# Fitting a helical minibinder to a MarR family regulator

A leucine on a surface loop is the landmark of this site on a MarR family DNA-binding transcriptional regulator from Bacillota. Beside it lies a helix bearing both greasy side chains and glutamates. The binder was a 77-residue helical miniprotein. All structures and changes in binding described here came from computer predictions, with nothing measured at the bench.

Target sequence: MQGLLQRFFSLHRPLLSKLNELLGEYNLSYSLWQVILYLKNNQPSSLVDIANYYDIEKPSITRRVHRLEEGLIVKTISGKDRREKIIELTEIGEELYKVCRERITELENNVVRDISENDQISTFETLTKIQKNITNEKEI

Starting binder: SKTKQELLNQSRGFVGNSKIMMKKKSEEGKLTDDEVALFNELFARYEKIEADLDSFSKKEVQDLADELKSLLQEVAQ

A model of the two together, with the target as the first chain:
């Protein structure tokens, strides 16, 4: 049971706890942040696309989007018909992203303090390869 | 229906987002003195309610959240 996978699992809870504490200052959580982050990179987007990307059930994404719409962070730009809602970040959402991104970057820098740049790069590349092995993605 | 604490949390989010947008709009020259005064009145109401939530009705807390939301929507246009 001691090994690489056990190390990965032992990191997730303390990291998420710190992320949720940080994001809570903005009335956000990591789960809400995931929607904001996806939109920043892929907007405009449907709820199905977000659900598929994270492998999360659509009702959960729907609740998160509703919460973000209530907060003026996300808006619907299409989807009053039979089709999926299409959403994007509002101007408020774009600025909130910038502020939270800076704070998360500060946390990331602190987490890797006293770790050499070479070790950080090697770790990133190794994690990328592990992810591909898990998903069986084809290389191009 | 939201509780008083949930409405206060919502107001806290709007206060934070309002300060972010006020800074952005001020840097762009798009924030009026009247808008600043309105935000500061709402922020002062938030501070009073946050300091002693039990002394305020649910309606008073809801009204703060609604007024913050409305002003933030107007400024963010």
């Amino acid at each position: 049971m001691q090994g690489l996978l056990q190390r990965f699992f032992s990191l997730h809870r303390p990291l998420l706890s710190k992320l949720n504490e940080l994001l809570g200052e903005y009335n956000l959580s990591y789960s809400l942040w995931q929607v904001i982050l996806y939109l920043k990179n892929n907007q405009p987007s449907s709820l199905v696309d977000i659900a598929n990307y994270y492998d999360i059930e659509k009702p959960s994404i729907t609740r998160r989007v509703h919460r973000l719409e209530e907060g003026l962070i996300v808006k619907t730009i299409s989807g009053k018909d039979r089709r999926e809602k299409i959403i994007e970040l509002t101007e408020i959402g774009e600025e909130l992203y910038k502020v939270c991104r800076e704070r998360i970057t500060e946390l990331e820098n602190n987490v890797v303090r006293d770790i050499s740049e070479n070790d950080q790069i090697s770790t990133f590349e190794t994690l990328t390869k592990i992810q591909k092995n898990i998903t069986n993605e084809k290389e191009i | 229906s939201k509780t008083k604490q949930e409405l206060l949390n919502q107001s806290r989010g709007f206060v934070g987002n309002s300060k972010i947008m006020m800074k952005k709009k001020s840097e762009e020259g798009k924030l009026t003195d009247d808008e600043v005064a309105l935000f500061n009145e709402l922020f002062a109401r938030y501070e009073k309610i946050e300091a002693d939530l039990d002394s305020f009705s649910k309606k008073e807390v809801q009204d703060l959240a609604d007024e913050l939301k409305s002003l933030l929507q107007e400024v963010a246009q």

In the starting model, binder helix 1 lay across target G71 and L72 in the loop region and E91, I92, E95, L96 and V99 on the neighboring helix. Binder helix 3 met target L72 and I92. Each design made one change to the best design so far.

## The charged edge and helix 2

K24->I, in binder helix 1, was predicted to be very harmful. The lysine had formed a salt bridge with target E91 and rested against E95, whereas isoleucine only leaned on E91. Binder I20 also lost target V99 and binder M21 lost E95, although binder N17 gained a hydrogen bond to the target's G71 backbone. A short hydrocarbon branch probably made a poor substitute for a long, positive side chain between glutamates. The starting design stayed in place.

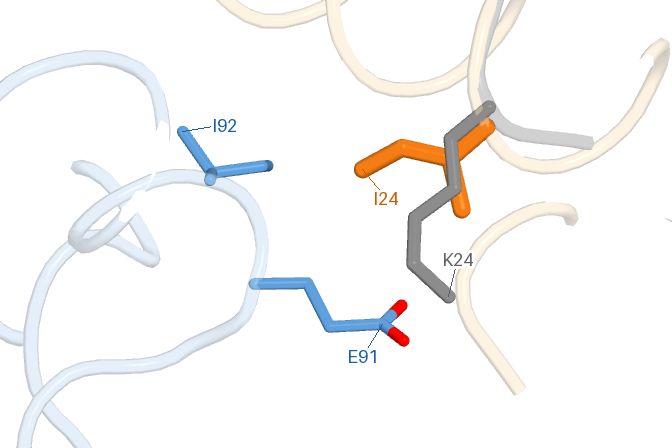
K24->I near target E91 and I92, with the old binder laid onto the new pose, the old side chain in gray, the new one in orange and target residues in blue. Each close-up shows one of several predicted models, with close polar atoms joined by dashes; the description keeps to bonds found in a majority of the models.

With E47->Q in helix 2, the design was expected to be a stronger binder. Neither residue had a steady contact with the target, and elsewhere binder F14 lost target L72 while binder K25 lost its salt bridge to E91. The contacts therefore did not explain the gain. Removing a negative charge might have suited this acidic site from a distance, but that is a guess. This became the best design so far.

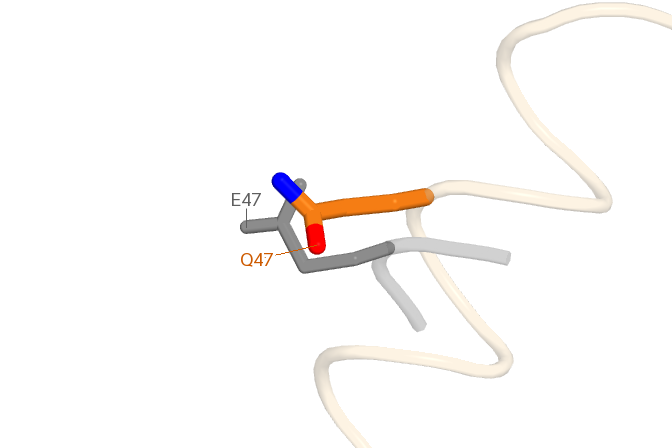
E47->Q, with no target residue close enough to be drawn.

## Helix 1 facing Y26, N27 and the hydrophobic patch

G16->A was predicted to be helpful. Glycine had made no lasting contact, while the alanine methyl group settled against target Y26. Alanine also favors a helix more than glycine does, so the change may have both filled a small gap and steadied helix 1. It was carried forward with E47->Q, and the pair became the best design so far.

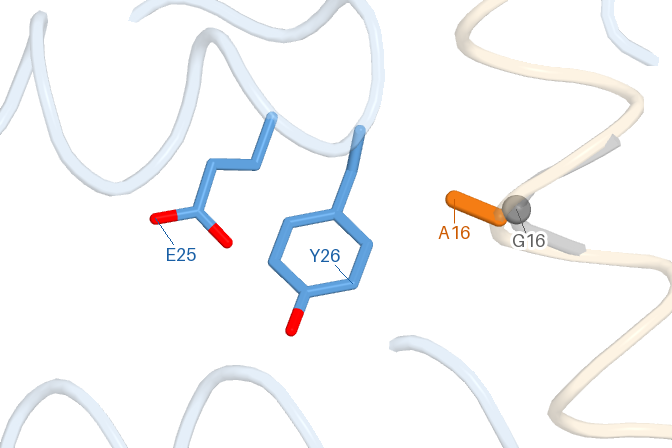
G16->A beside target E25 and Y26.

N17->L gave what was expected to be a much weaker binder, and it was dropped. The asparagine had nestled against target I92 and L96. Leucine might seem a natural partner for those hydrophobic residues, yet the model could no longer place the binder reliably, leaving no new contacts to interpret.

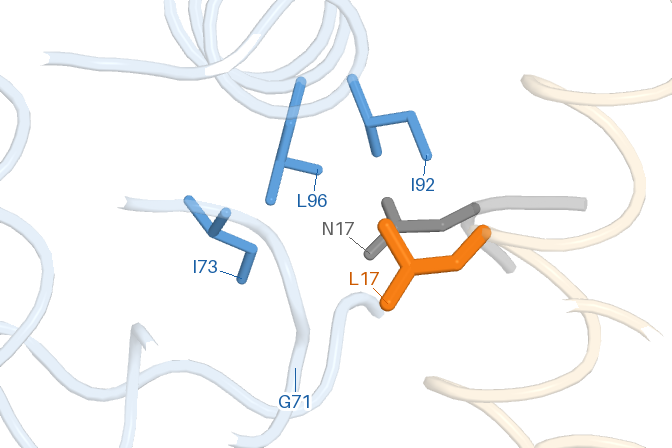
N17->L with target G71, I73, I92 and L96.

An aromatic ring at the same position, N17->F, was also predicted to be very harmful. Phenylalanine kept the contacts with target I92 and L96 and reached Y26 and I73 too. Touching more of the target evidently did not amount to a better fit, perhaps because this spot suited the shape and polarity of a compact amide. Asparagine stayed.

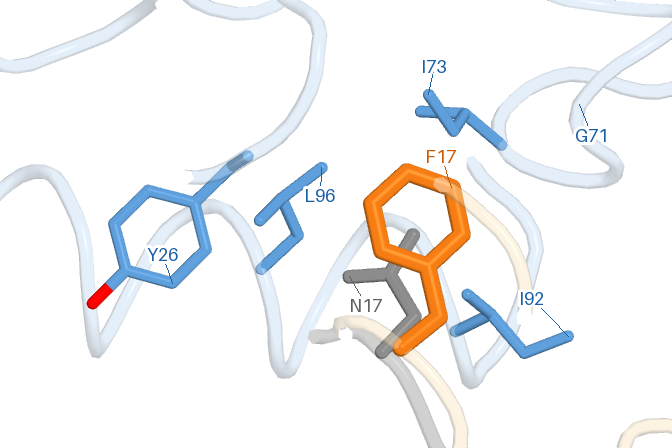
N17->F among target Y26, G71, I73, I92 and L96.

Earlier in helix 1, N9->T was predicted to be harmful and was not kept. Both asparagine and threonine made a hydrogen bond involving the backbone with target N27, but binder N17 lost touch with target L96. Threonine branches close to the backbone and may have nudged the helix, though the preserved local contact offered no explanation.

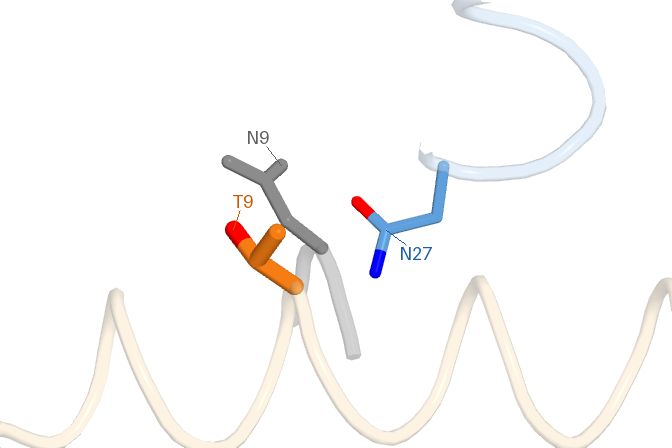
N9->T next to target N27.

The design carrying G13->S was expected to be a weaker binder. Glycine had only grazed target Y26 and N27, whereas serine formed a hydrogen bond with N27. Binder Q10 and N17 gained hydrogen bonds to the target backbone at E70 and G71, respectively, and binder R12 came against N27. However, N17 again lost target L96. One reading is that even a small side chain here changed how the helix sat, at a cost the new polar contacts did not repay. Glycine was retained.

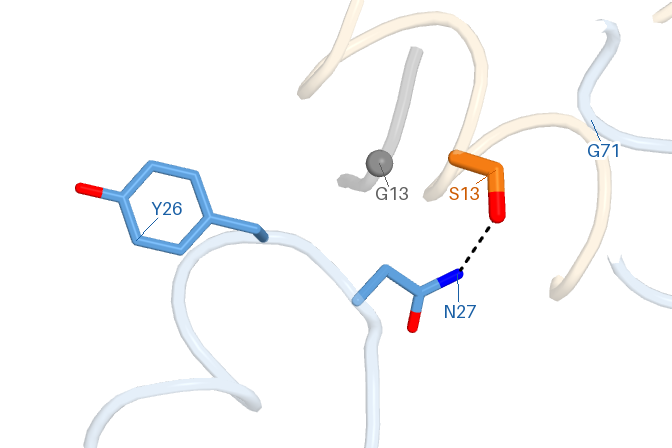
G13->S with target Y26, N27 and G71.

R12->M was predicted to be harmless, with no clear gain either. Arginine had donated a hydrogen bond to the backbone of target G24, and methionine lay against N27 instead. This suggested that the arginine's bond was dispensable, as exposed hydrogen bonds competing with water often are. The best design so far was unchanged.

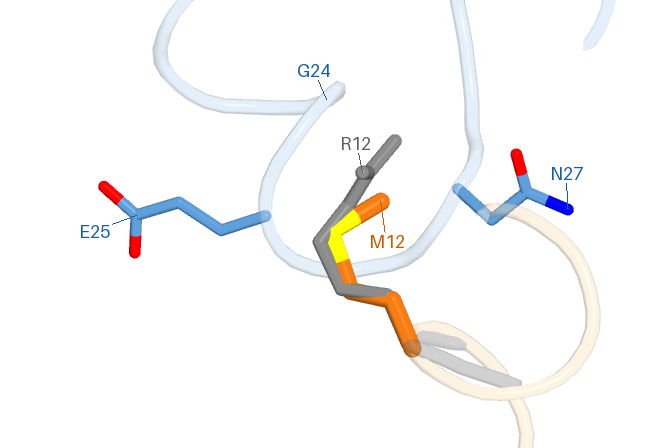
R12->M near target G24, E25 and N27.

## Helices 3 and 1 around target L72 and I92

In helix 3, A76->Q was predicted to be harmful. Alanine and glutamine both touched target I92, so the contacts alone did not account for the difference. A small methyl group plausibly suited that hydrophobic neighbor better than a longer, polar side chain did. Alanine remained.

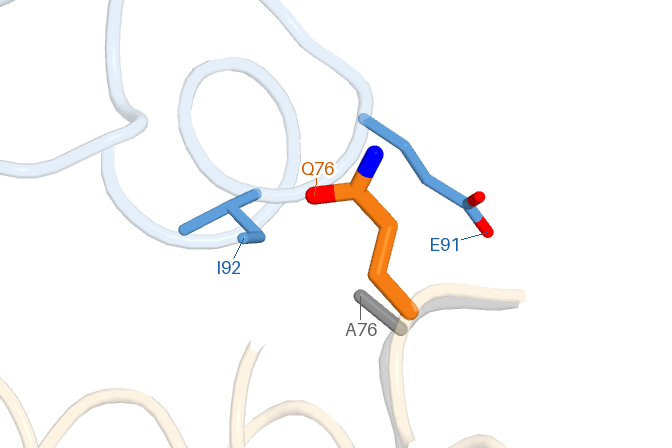
A76->Q beside target E91 and I92.

The binder had its own leucine at position 72, and L72->F was expected to make it a much weaker binder. This helix 3 residue had fitted against both target L72 and I92. With phenylalanine, no trustworthy binding arrangement emerged. The rigid ring may have been too bulky for the space, and the change was discarded.

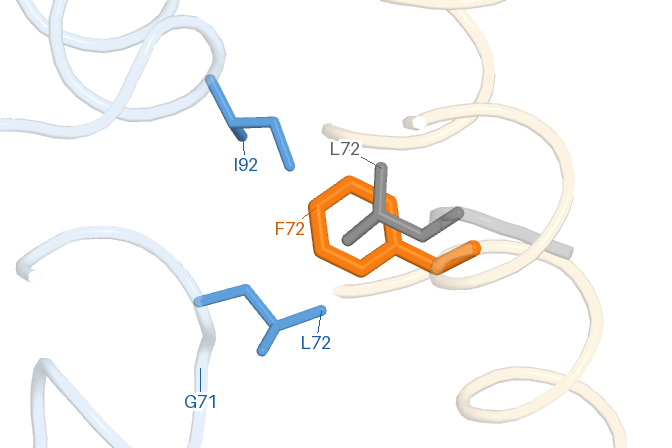
Binder L72->F with target G71, L72 and I92.

Back on helix 1, the prediction for N17->Y was that it would be very harmful. Tyrosine still touched target I92, but it met E95 in place of L96, and the binder shifted on the target. Its hydroxyl group evidently could not stand in for the small amide of asparagine, which was kept.

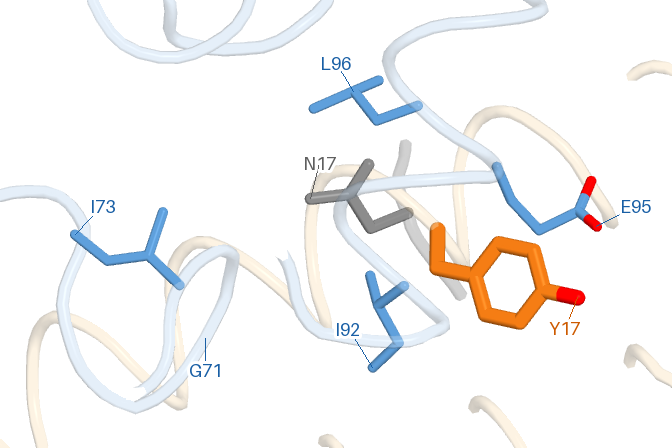
N17->Y among target G71, I73, I92, E95 and L96.

L72->W on the binder was likewise expected to give a much weaker binder and was set aside. The leucine's fit against target L72 and I92 gave way to a complex that could not be modelled with confidence. Both aromatic replacements thus pointed to a limit on size or shape that extra hydrophobic surface could not overcome.

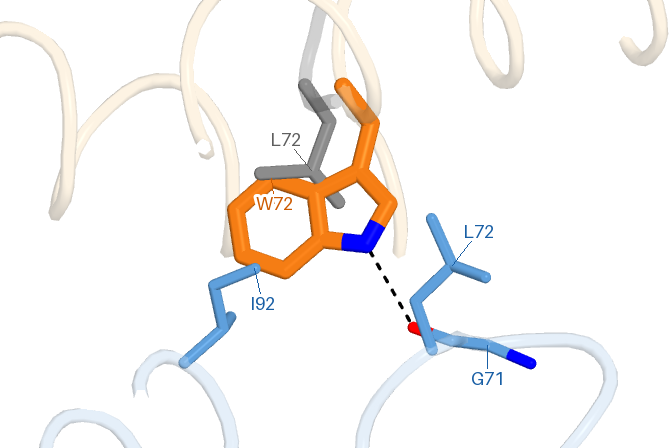
Binder L72->W with target G71, L72 and I92.

One turn back along helix 3, K69->Q was predicted to be harmful. Lysine and glutamine each rested against target L72, so no lost contact explained the result. Lysine's longer hydrocarbon stem may have covered the leucine better, or its charge may have suited nearby target E70, although no salt bridge was seen between them. The lysine stayed.

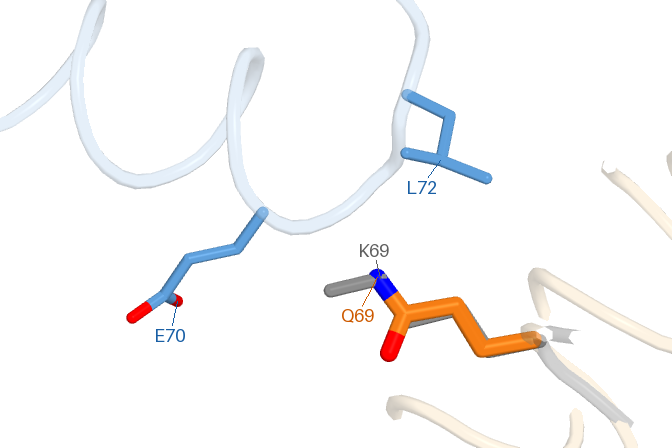
K69->Q near target E70 and L72.

A smaller hydrophobic residue in helix 1, N17->V, was expected to produce a much weaker binder and was not adopted. Where asparagine had sat against target I92 and L96, valine left the binder's placement uncertain. Bulk alone therefore could not explain this position. Leucine, phenylalanine, tyrosine and valine all lacked asparagine's amide, so its shape or hydrogen-bonding ability probably mattered. Its bond to the target's G71 backbone had appeared only in designs predicted to be weaker, however, and could not be given the credit.

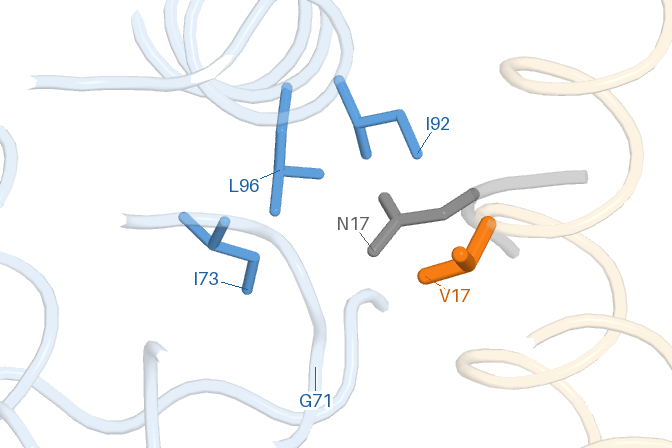
N17->V with target G71, I73, I92 and L96.

## The rim of the interface

R12->Q in helix 1 was predicted to be harmless, leaving things about level. The hydrogen bond to the target's G24 backbone disappeared, and glutamine merely brushed G24 and E25. Together with the methionine result, this suggested that neither that bond nor a positive charge was needed here. With nothing gained, arginine remained.

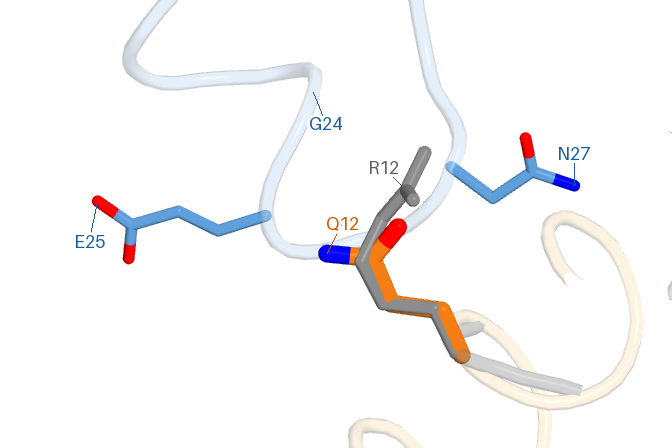
R12->Q near target G24, E25 and N27.

For Q73->I in helix 3, the prediction was again a harmless change with no clear benefit. Isoleucine touched target L72 just as glutamine had. The position was probably exposed enough to accept either a polar or a greasy side chain, and the change was not carried forward.

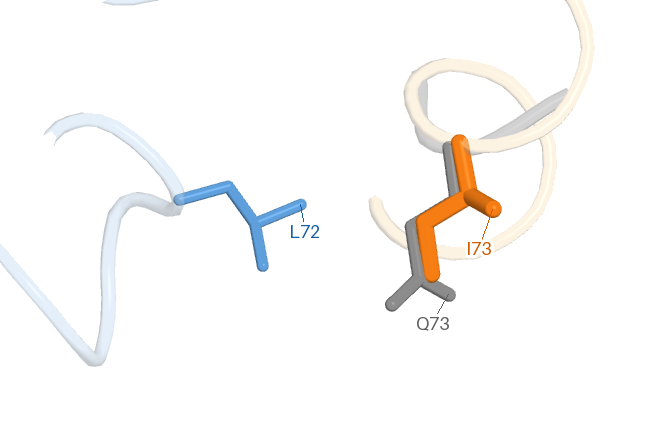
Q73->I against target L72.

## What this target wants from a binder

The best design overall combined E47->Q + G16->A. It was expected to be a much stronger binder than the starting design, and its interface was modelled with confidence.

Final binder: SKTKQELLNQSRGFVANSKIMMKKKSEEGKLTDDEVALFNELFARYQKIEADLDSFSKKEVQDLADELKSLLQEVAQ

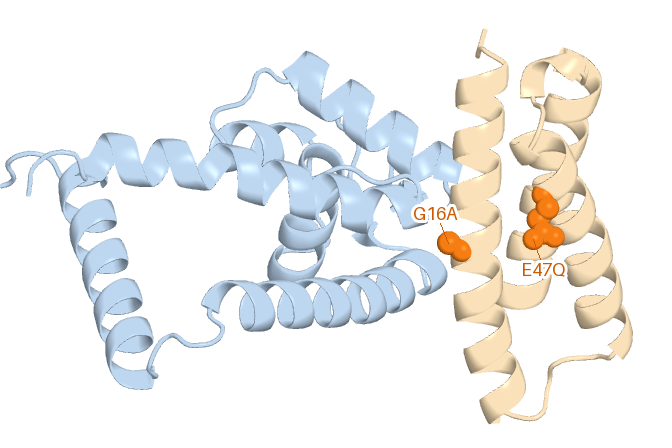
The whole final complex, with the target in pale blue, the binder in pale orange and the side chains that differ from the start as orange spheres.

The predictions favored a close fit over the target's hydrophobic patch, with asparagine at binder position 17 against I92 and L96, leucine at 72 against L72 and I92, and alanine at 76 against I92. Binder I20 and M21 also covered this helix of the target, though neither was varied. Facing target Y26 and N27, small residues did best: alanine at binder position 16 and glycine at 13, with asparagine preferred to threonine at 9.

Around the acidic edge, the predictions favored lysine at binder position 24, which paired with target E91 and E95 in the final model, and lysine at 69 beside target L72. Glutamine was preferred to glutamate at 47, away from the interface. Binder positions 12 and 73 tolerated the replacements tried.

The changes to avoid, by these predictions, were hydrophobic or aromatic residues at binder position 17, aromatic rings at 72, glutamine at 76, and the uncharged substitutes tried at 24 and 69. Added contacts were no guarantee of stronger predicted binding, while a single well-placed methyl group was enough to improve it.